The starting design was an antibody Fv directed at an AlpA-family transcriptional regulator from Acinetobacter.

Target sequence: MISNTAFDIVVNGIVLKPLRLKKKEVCDYLEFSVEQLRKVSMNDESFPRPIKTGSTRQSGVYYDFNEITVWKEKNYGK

Starting design: VH: QVQLVQSGAEVKKPGSSVKVSCKASGGAIRFYFYGWVRQAPGQGLEWMGVINQIQDITDYPQRFQGRVTITADESTATAYMELRSLRSDDTAVYYCARIRMMFSSGLIFAYWGQGTLVTVSS VL: DIQMTQSPSSLSASVGDRVTITCRASDMIGTRLNWYQHKPGEAPKLLIYSASTLRTGVPSRFSGSGSGTDFTLTINNLQPEDFATYYCQQVYSRVISFGGGTKVEIK

All structures and binding outcomes described here were computed, and none was measured. H: and L: mark the binder's heavy and light chains, and residues without a prefix belong to the target. Numbering runs sequentially along each chain.

The heavy chain made most of the contacts. In CDR-H1, H:Arg30 formed a salt bridge with Glu25, and H:Phe31 lay against the adjoining surface. H:Phe33 and CDR-H2 covered a largely nonpolar patch including Ile14, Leu16 and Phe65. CDR-H3 reached from the strand bearing Ile9 and Val11 to the helix bearing Glu73, while the CDR-L3 backbone hydrogen-bonded to Asn12.

## Variant 1: H:Tyr32 and H:Ser104

H:tyrosine 32 to proline was combined with H:serine 104 to arginine. The tyrosine had grazed Tyr29, Glu31 and Lys72, and the serine had hydrogen-bonded to Glu73 through backbone and side chain. Relative to the starting design, the pair made a poorer predicted binder. No reliable pose emerged. Proline may have distorted CDR-H1, or arginine may have crowded Glu73.

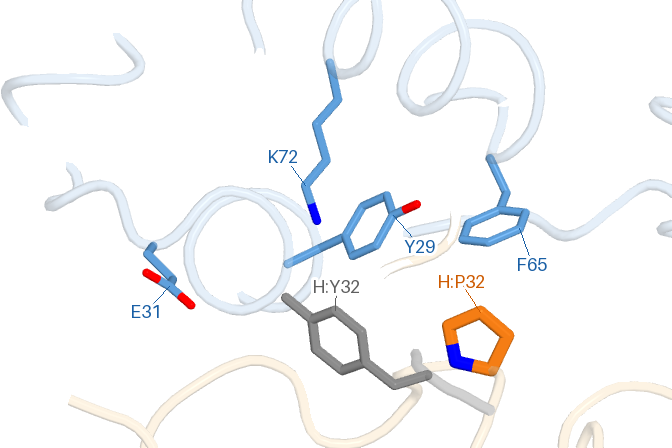
H:tyrosine 32 to proline near Tyr29, Glu31 and Lys72, with the old side chain gray, the new one orange and target residues blue. The close-ups each come from a single predicted structure, whose polar contacts are dashed; only those that persist from model to model count as bonds in the text.

## Variant 2: H:Ile57

H:isoleucine 57 to valine shortened a CDR-H2 side chain that had brushed Ile14 and Val15. The mutation was classed as neutral for predicted affinity and was not kept. Valine made no lasting contact, H:Phe33 left Ile14 and Leu16, and H:Phe103 gained Val11. The missing methyl group apparently mattered little.

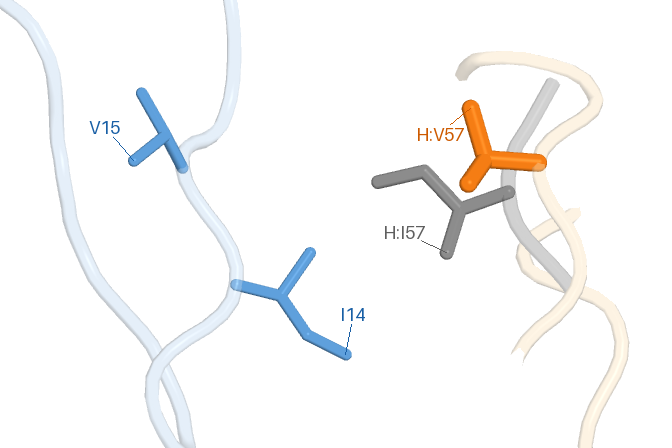
H:isoleucine 57 to valine beside Ile14 and Val15.

## Variant 3: L:Tyr92 and L:Ser93

L:tyrosine 92 to valine came with L:serine 93 to isoleucine. The tyrosine had only skimmed Asn12, whereas the serine backbone had hydrogen-bonded to it. The predicted strength of binding shrank, and the complex could not be placed with confidence. Adjacent β-branched residues may have bent CDR-L3 away from Asn12.

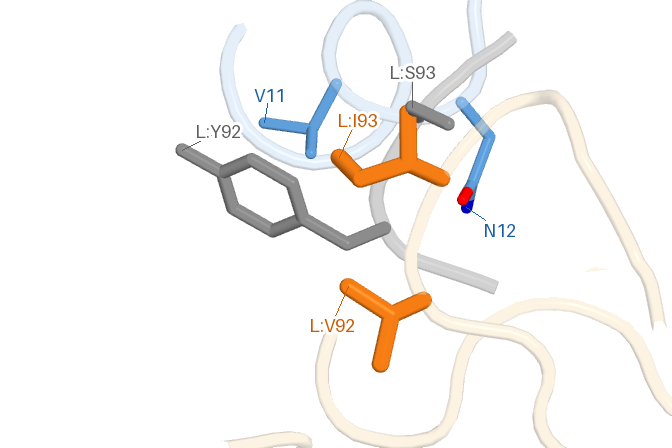
L:tyrosine 92 to valine and L:serine 93 to isoleucine near Val11 and Asn12.

## Variant 4: H:Ser104 and L:Tyr92

H:serine 104 to threonine altered a hydrogen-bonding partner of Glu73, and L:tyrosine 92 to proline replaced a marginal neighbor of Asn12. The net result was poorer predicted binding, with no dependable pose. Threonine retains a hydroxyl but adds bulk, and proline constrains the backbone, so either could have been responsible.

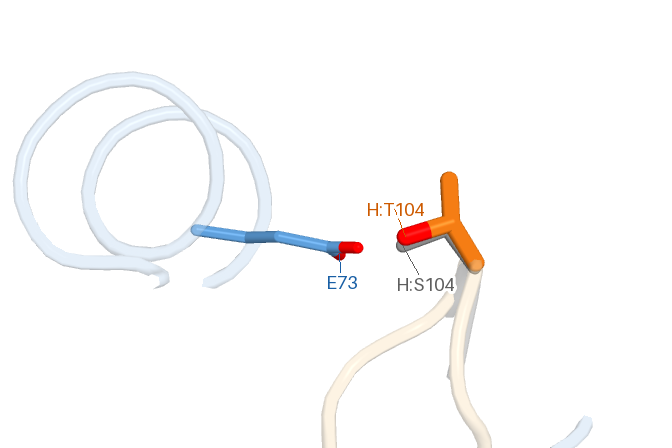
H:serine 104 to threonine at Glu73, with the variant superimposed on the earlier pose.

## Variant 5: L:Arg32

L:arginine 32 to glutamate reversed the charge of a CDR-L1 residue that had lightly touched Asn12. Relative to the running best, still the starting design, it made a weaker predicted binder. The pose became uncertain. A negative charge may have been unwelcome here, though so faint a contact did not explain the loss.

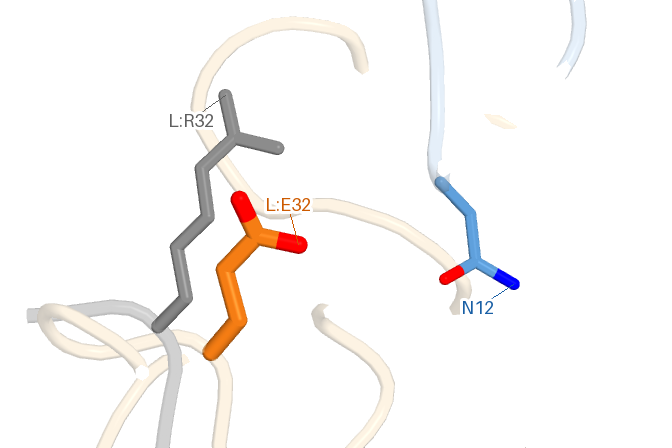
L:arginine 32 to glutamate near Asn12.

## Variant 6: H:Phe31

H:phenylalanine 31 to glutamate removed a ring that had rested on Leu21, Glu25, Tyr29 and Phe65. The mutation was classed as reducing predicted affinity. No convincing pose was found. A carboxylate probably suited this partly nonpolar surface poorly, especially with the acidic Glu25 and Asp28 nearby.

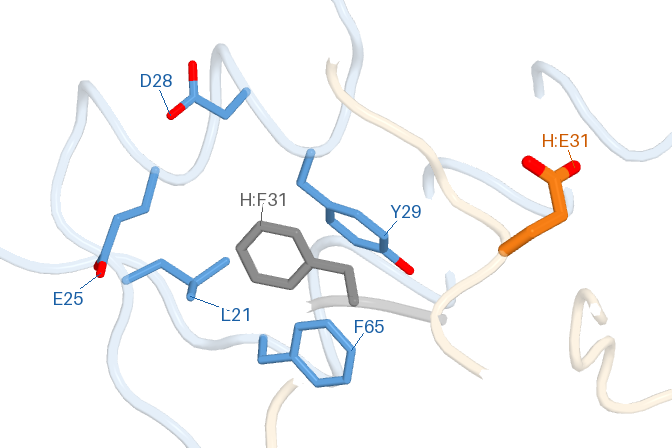
H:phenylalanine 31 to glutamate, superimposed on the earlier pose among Leu21, Glu25, Asp28, Tyr29 and Phe65.

## Variant 7: H:Phe103

H:phenylalanine 103 to isoleucine changed a CDR-H3 residue that had packed against Ile9, Val70 and Glu73, with a backbone hydrogen bond to Glu73. The predicted strength of binding grew, and this variant became the running best. Isoleucine preserved those contacts and added Thr69. Elsewhere, H:Phe31 gained Asp28, while H:Phe33 lost Ile14 and Leu16. A compact, branched side chain probably fitted between strand and helix better than a flat ring.

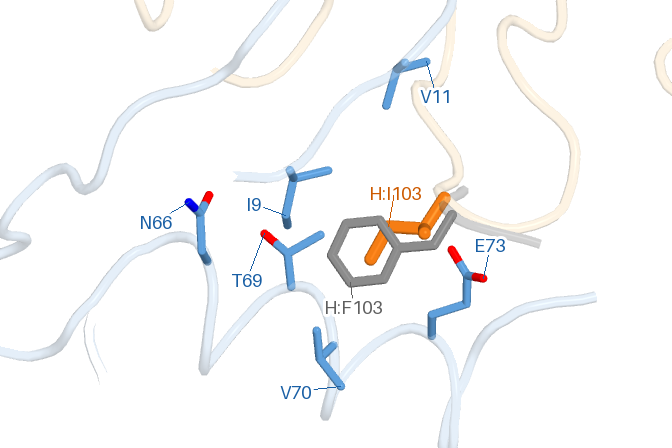
H:phenylalanine 103 to isoleucine among Ile9, Thr69, Val70 and Glu73.

## Variant 8: H:Asn52 and H:Met102

H:asparagine 52 to leucine was paired with H:methionine 102 to asparagine. The old asparagine had scarcely reached Leu16, and the methionine had lain on Glu73 and Gly77. The outcome was greatly improved predicted binding, and both mutations were carried forward.

H:Leu52 packed against Leu16, and H:Asn102 both touched and hydrogen-bonded to Glu73. H:Tyr32 settled onto Tyr29 and bonded to its backbone, and H:Phe33 regained Ile14, although H:Ile103 lost Thr69. Each new side chain plausibly suited its partner, but their contributions could not be separated.

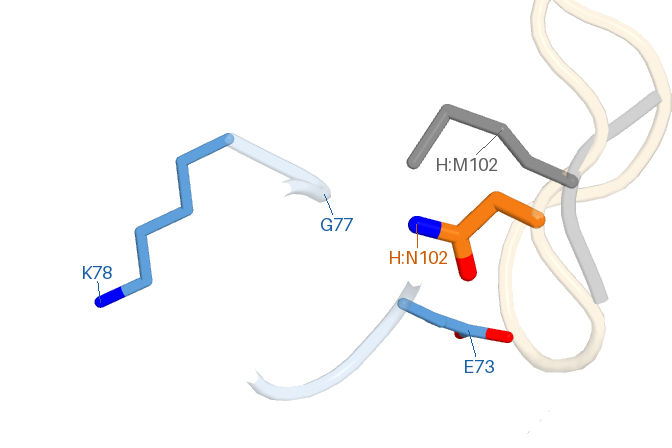
H:methionine 102 to asparagine near Glu73, Gly77 and Lys78.

## Variant 9: H:Tyr32

H:tyrosine 32 to isoleucine replaced the residue that now leaned on Tyr29 and hydrogen-bonded to its backbone. Relative to the running best, it made a poorer predicted binder. Isoleucine held no steady contact with the target, presumably because it lacked the reach and hydroxyl of tyrosine.

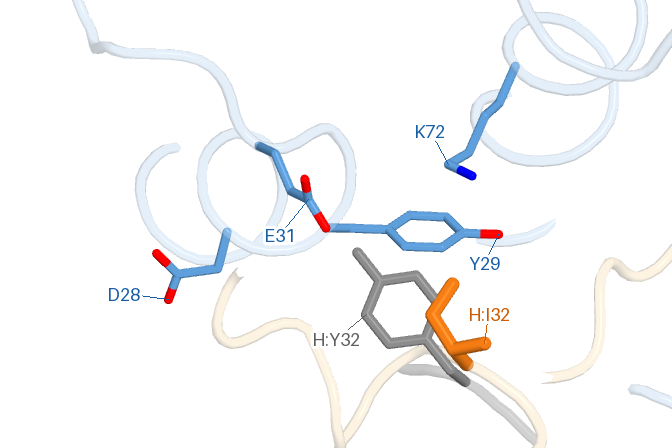
H:tyrosine 32 to isoleucine near Asp28, Tyr29, Glu31 and Lys72.

## Variant 10: H:Phe31 and H:Asn102

H:phenylalanine 31 to valine accompanied H:asparagine 102 to leucine. The ring had by now been resting on Glu25, Asp28 and Tyr29, and the asparagine had been bonded to Glu73. The pair was classed as enhancing predicted affinity and became the running best.

H:Val31 retained Asp28 and Tyr29, and H:Leu102 packed on Glu73 and Gly77. H:Ala28 met Asp28, H:Tyr32 bonded to the Asp28 backbone, and H:Ile54 reached Leu21, while H:Leu107 lost Val11. The smaller valine may have let CDR-H1 sit closer, though neither mutation was tested alone. The hydrogen bond from H:Asn102 appeared dispensable.

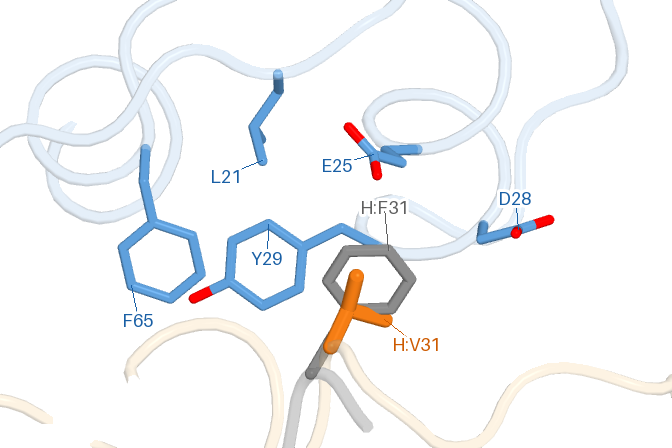
H:phenylalanine 31 to valine near Leu21, Glu25, Asp28, Tyr29 and Phe65.

## Variant 11: H:Val31 and H:Arg98

H:valine 31 to arginine was made together with H:arginine 98 to asparagine. The valine had touched Asp28 and Tyr29, and H:Arg98 in CDR-H3 had formed a salt bridge with Glu31. The predicted strength of binding fell sharply.

H:Arg31 packed on the same residues without gaining a salt bridge, and H:Asn98 made no stable contact. H:Tyr32 shifted its hydrogen bond from Asp28 to Glu31, H:Ile54 left Leu21, and H:Arg100 came near the like-charged Lys72. The broken salt bridge was a likely cause, but the bulk of H:Arg31 may have contributed.

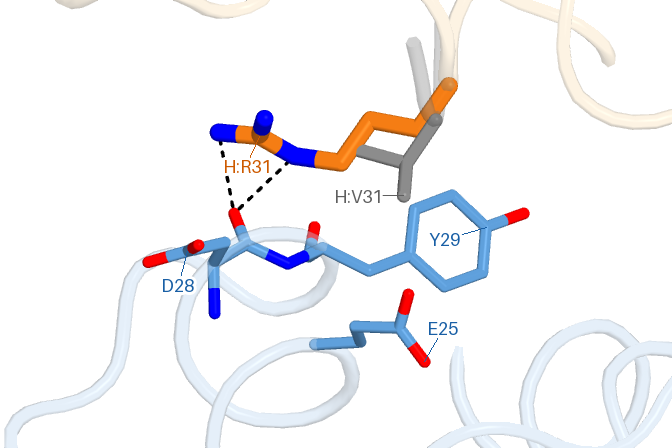
H:valine 31 to arginine beside Glu25, Asp28 and Tyr29.

## Variant 12: H:Ser104 and H:Gly106

H:serine 104 to alanine removed the hydroxyl bonded to Glu73, and H:glycine 106 to isoleucine enlarged a residue that had grazed Val11 and Asn12. The net result was much poorer predicted binding.

Alanine kept only the backbone bond to Glu73, and the new isoleucine found no steady partner. H:Leu102 lost Glu73, H:Ile103 lost Ile9 and H:Phe33 lost Ile14, despite new packing on Glu25 and Val11. The missing hydroxyl, a stiffer CDR-H3 or both may have unseated the loop.

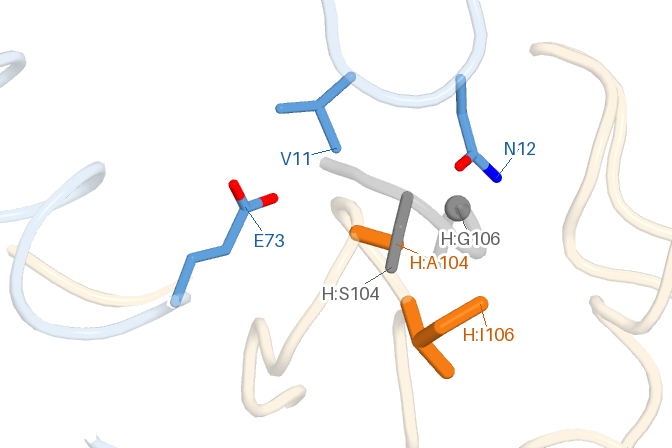
H:serine 104 to alanine and H:glycine 106 to isoleucine near Val11, Asn12 and Glu73.

## Variant 13: H:Ile54

H:isoleucine 54 to phenylalanine enlarged a CDR-H2 side chain nestled against Leu19, Leu21 and Phe65. Relative to the running best, it made a weaker predicted binder. The ring kept those partners and added Arg20, and H:Arg100 bonded to the Gly77 backbone. These contacts did not explain the decline, though the ring may have fitted less comfortably.

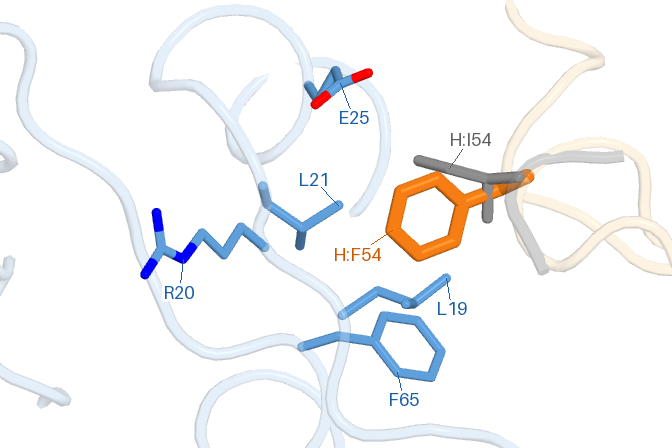
H:isoleucine 54 to phenylalanine among Leu19, Arg20, Leu21 and Phe65.

## Variant 14: L:Arg32

L:arginine 32 to threonine removed the positive charge from a residue in glancing contact with Asn12. It was classed as neutral for predicted affinity and was not retained. Threonine made no persistent contact, L:Val91 lost its bond to Asn12, and H:Arg100 gained one to the Gly77 backbone. The earlier glutamate result therefore seemed to reflect the added acid more than the missing arginine, although the backgrounds differed.

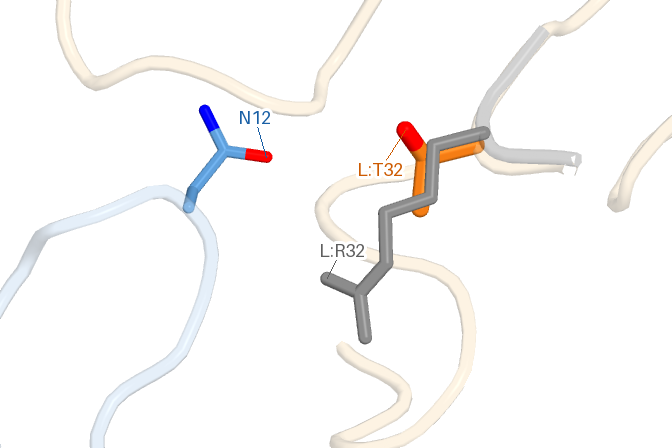
L:arginine 32 to threonine near Asn12.

## Variant 15: H:Ile54 and H:Arg100

H:isoleucine 54 to leucine was combined with H:arginine 100 to lysine. The isoleucine had contacted Leu19, Leu21 and Phe65, and the arginine had bonded to the Tyr76 backbone. The predicted strength of binding held about level, and the running best stood. Leucine kept Leu21 and Phe65, while lysine and L:Tyr49 bonded to the Lys78 backbone. Both mutations conserved side-chain character, which probably explained the tolerance.

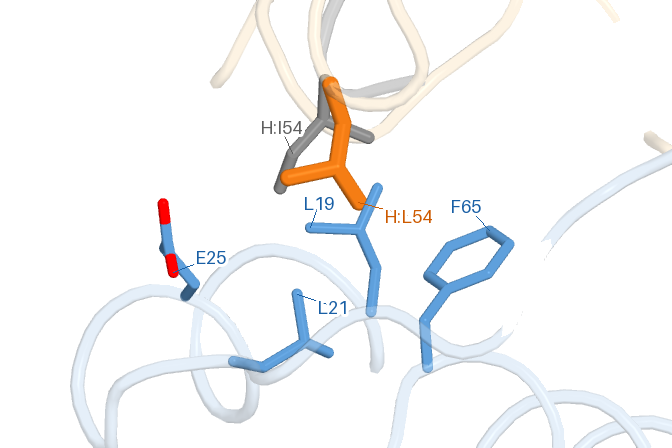
H:isoleucine 54 to leucine near Leu19, Leu21 and Phe65.

## Variant 16: L:Tyr92

L:tyrosine 92 to arginine changed a residue at the fringe of Asn12 and Gly13. On balance, predicted binding was unaffected, and the mutation was not kept. Arginine skimmed the same residues, while H:Arg100 bonded to the Gly77 backbone and H:Leu107 regained Val11. The tyrosine ring thus seemed dispensable, and the earlier losses involving this position may have arisen from backbone constraints or the accompanying mutations.

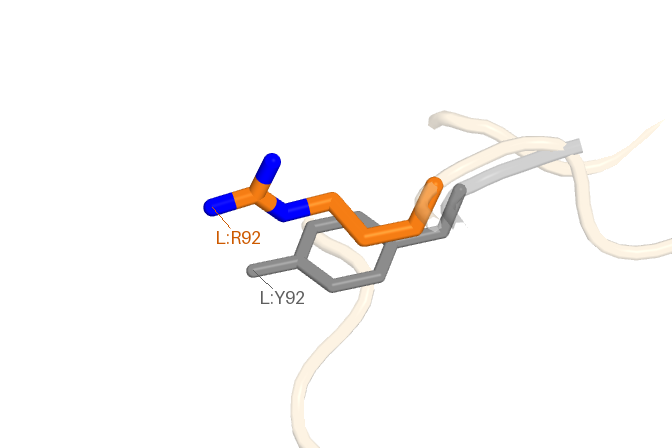
L:tyrosine 92 to arginine, with no target residue close enough to be drawn.

## What the target favored

Variant 10 was the best design overall, with a confidently modelled interface and far better predicted binding than the start. It differed from the start by H:phenylalanine 31 to valine, H:asparagine 52 to leucine, H:methionine 102 to leucine and H:phenylalanine 103 to isoleucine.

Final design: VH: QVQLVQSGAEVKKPGSSVKVSCKASGGAIRVYFYGWVRQAPGQGLEWMGVILQIQDITDYPQRFQGRVTITADESTATAYMELRSLRSDDTAVYYCARIRMLISSGLIFAYWGQGTLVTVSS VL: DIQMTQSPSSLSASVGDRVTITCRASDMIGTRLNWYQHKPGEAPKLLIYSASTLRTGVPSRFSGSGSGTDFTLTINNLQPEDFATYYCQQVYSRVISFGGGTKVEIK

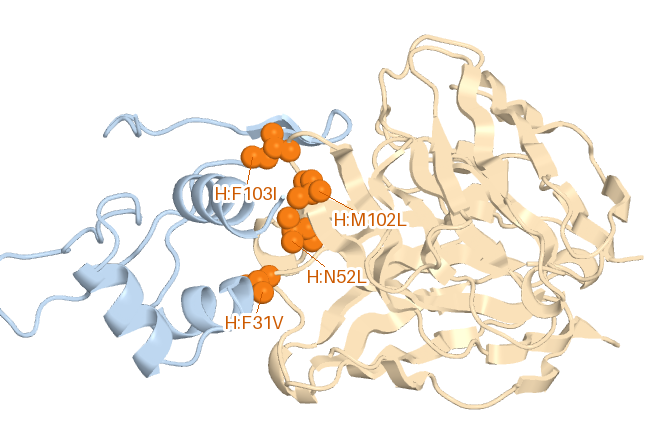
The final complex, with the target pale blue, the binder pale orange and side chains that differ from the start as orange spheres.

The predictions favored aliphatic side chains over aromatic ones at H:103, against Ile9, Thr69 and Val70, and at H:54, against Leu21 and Phe65. H:Val31, H:Leu52 and H:Leu102 fitted the same nonpolar theme, but each arrived in a pair, and H:Leu52 had no firm target contact in the final model. H:Phe33 and H:Met101 covered Val11, Ile14 and Leu16, though neither was varied.

The favored polar contacts were H:Tyr32 with the backbone of Asp28 and Tyr29, H:Arg98 with Glu31, and H:Ser104 with Glu73. Of these, only the tyrosine was tested alone. The H:Arg30 salt bridge with Glu25 and the CDR-L3 backbone bonds to Asn12 also remained in the final design.

Conservative changes were tolerated at H:57 and H:100, as were threonine at L:32 and arginine at L:92. The predictions argued against glutamate at H:31 or L:32, isoleucine at H:32 and phenylalanine at H:54. On the weaker evidence of paired mutations, they also discouraged proline at H:32 or L:92, β-branched residues at both L:92 and L:93, and replacing H:Arg98, H:Ser104 or H:Gly106.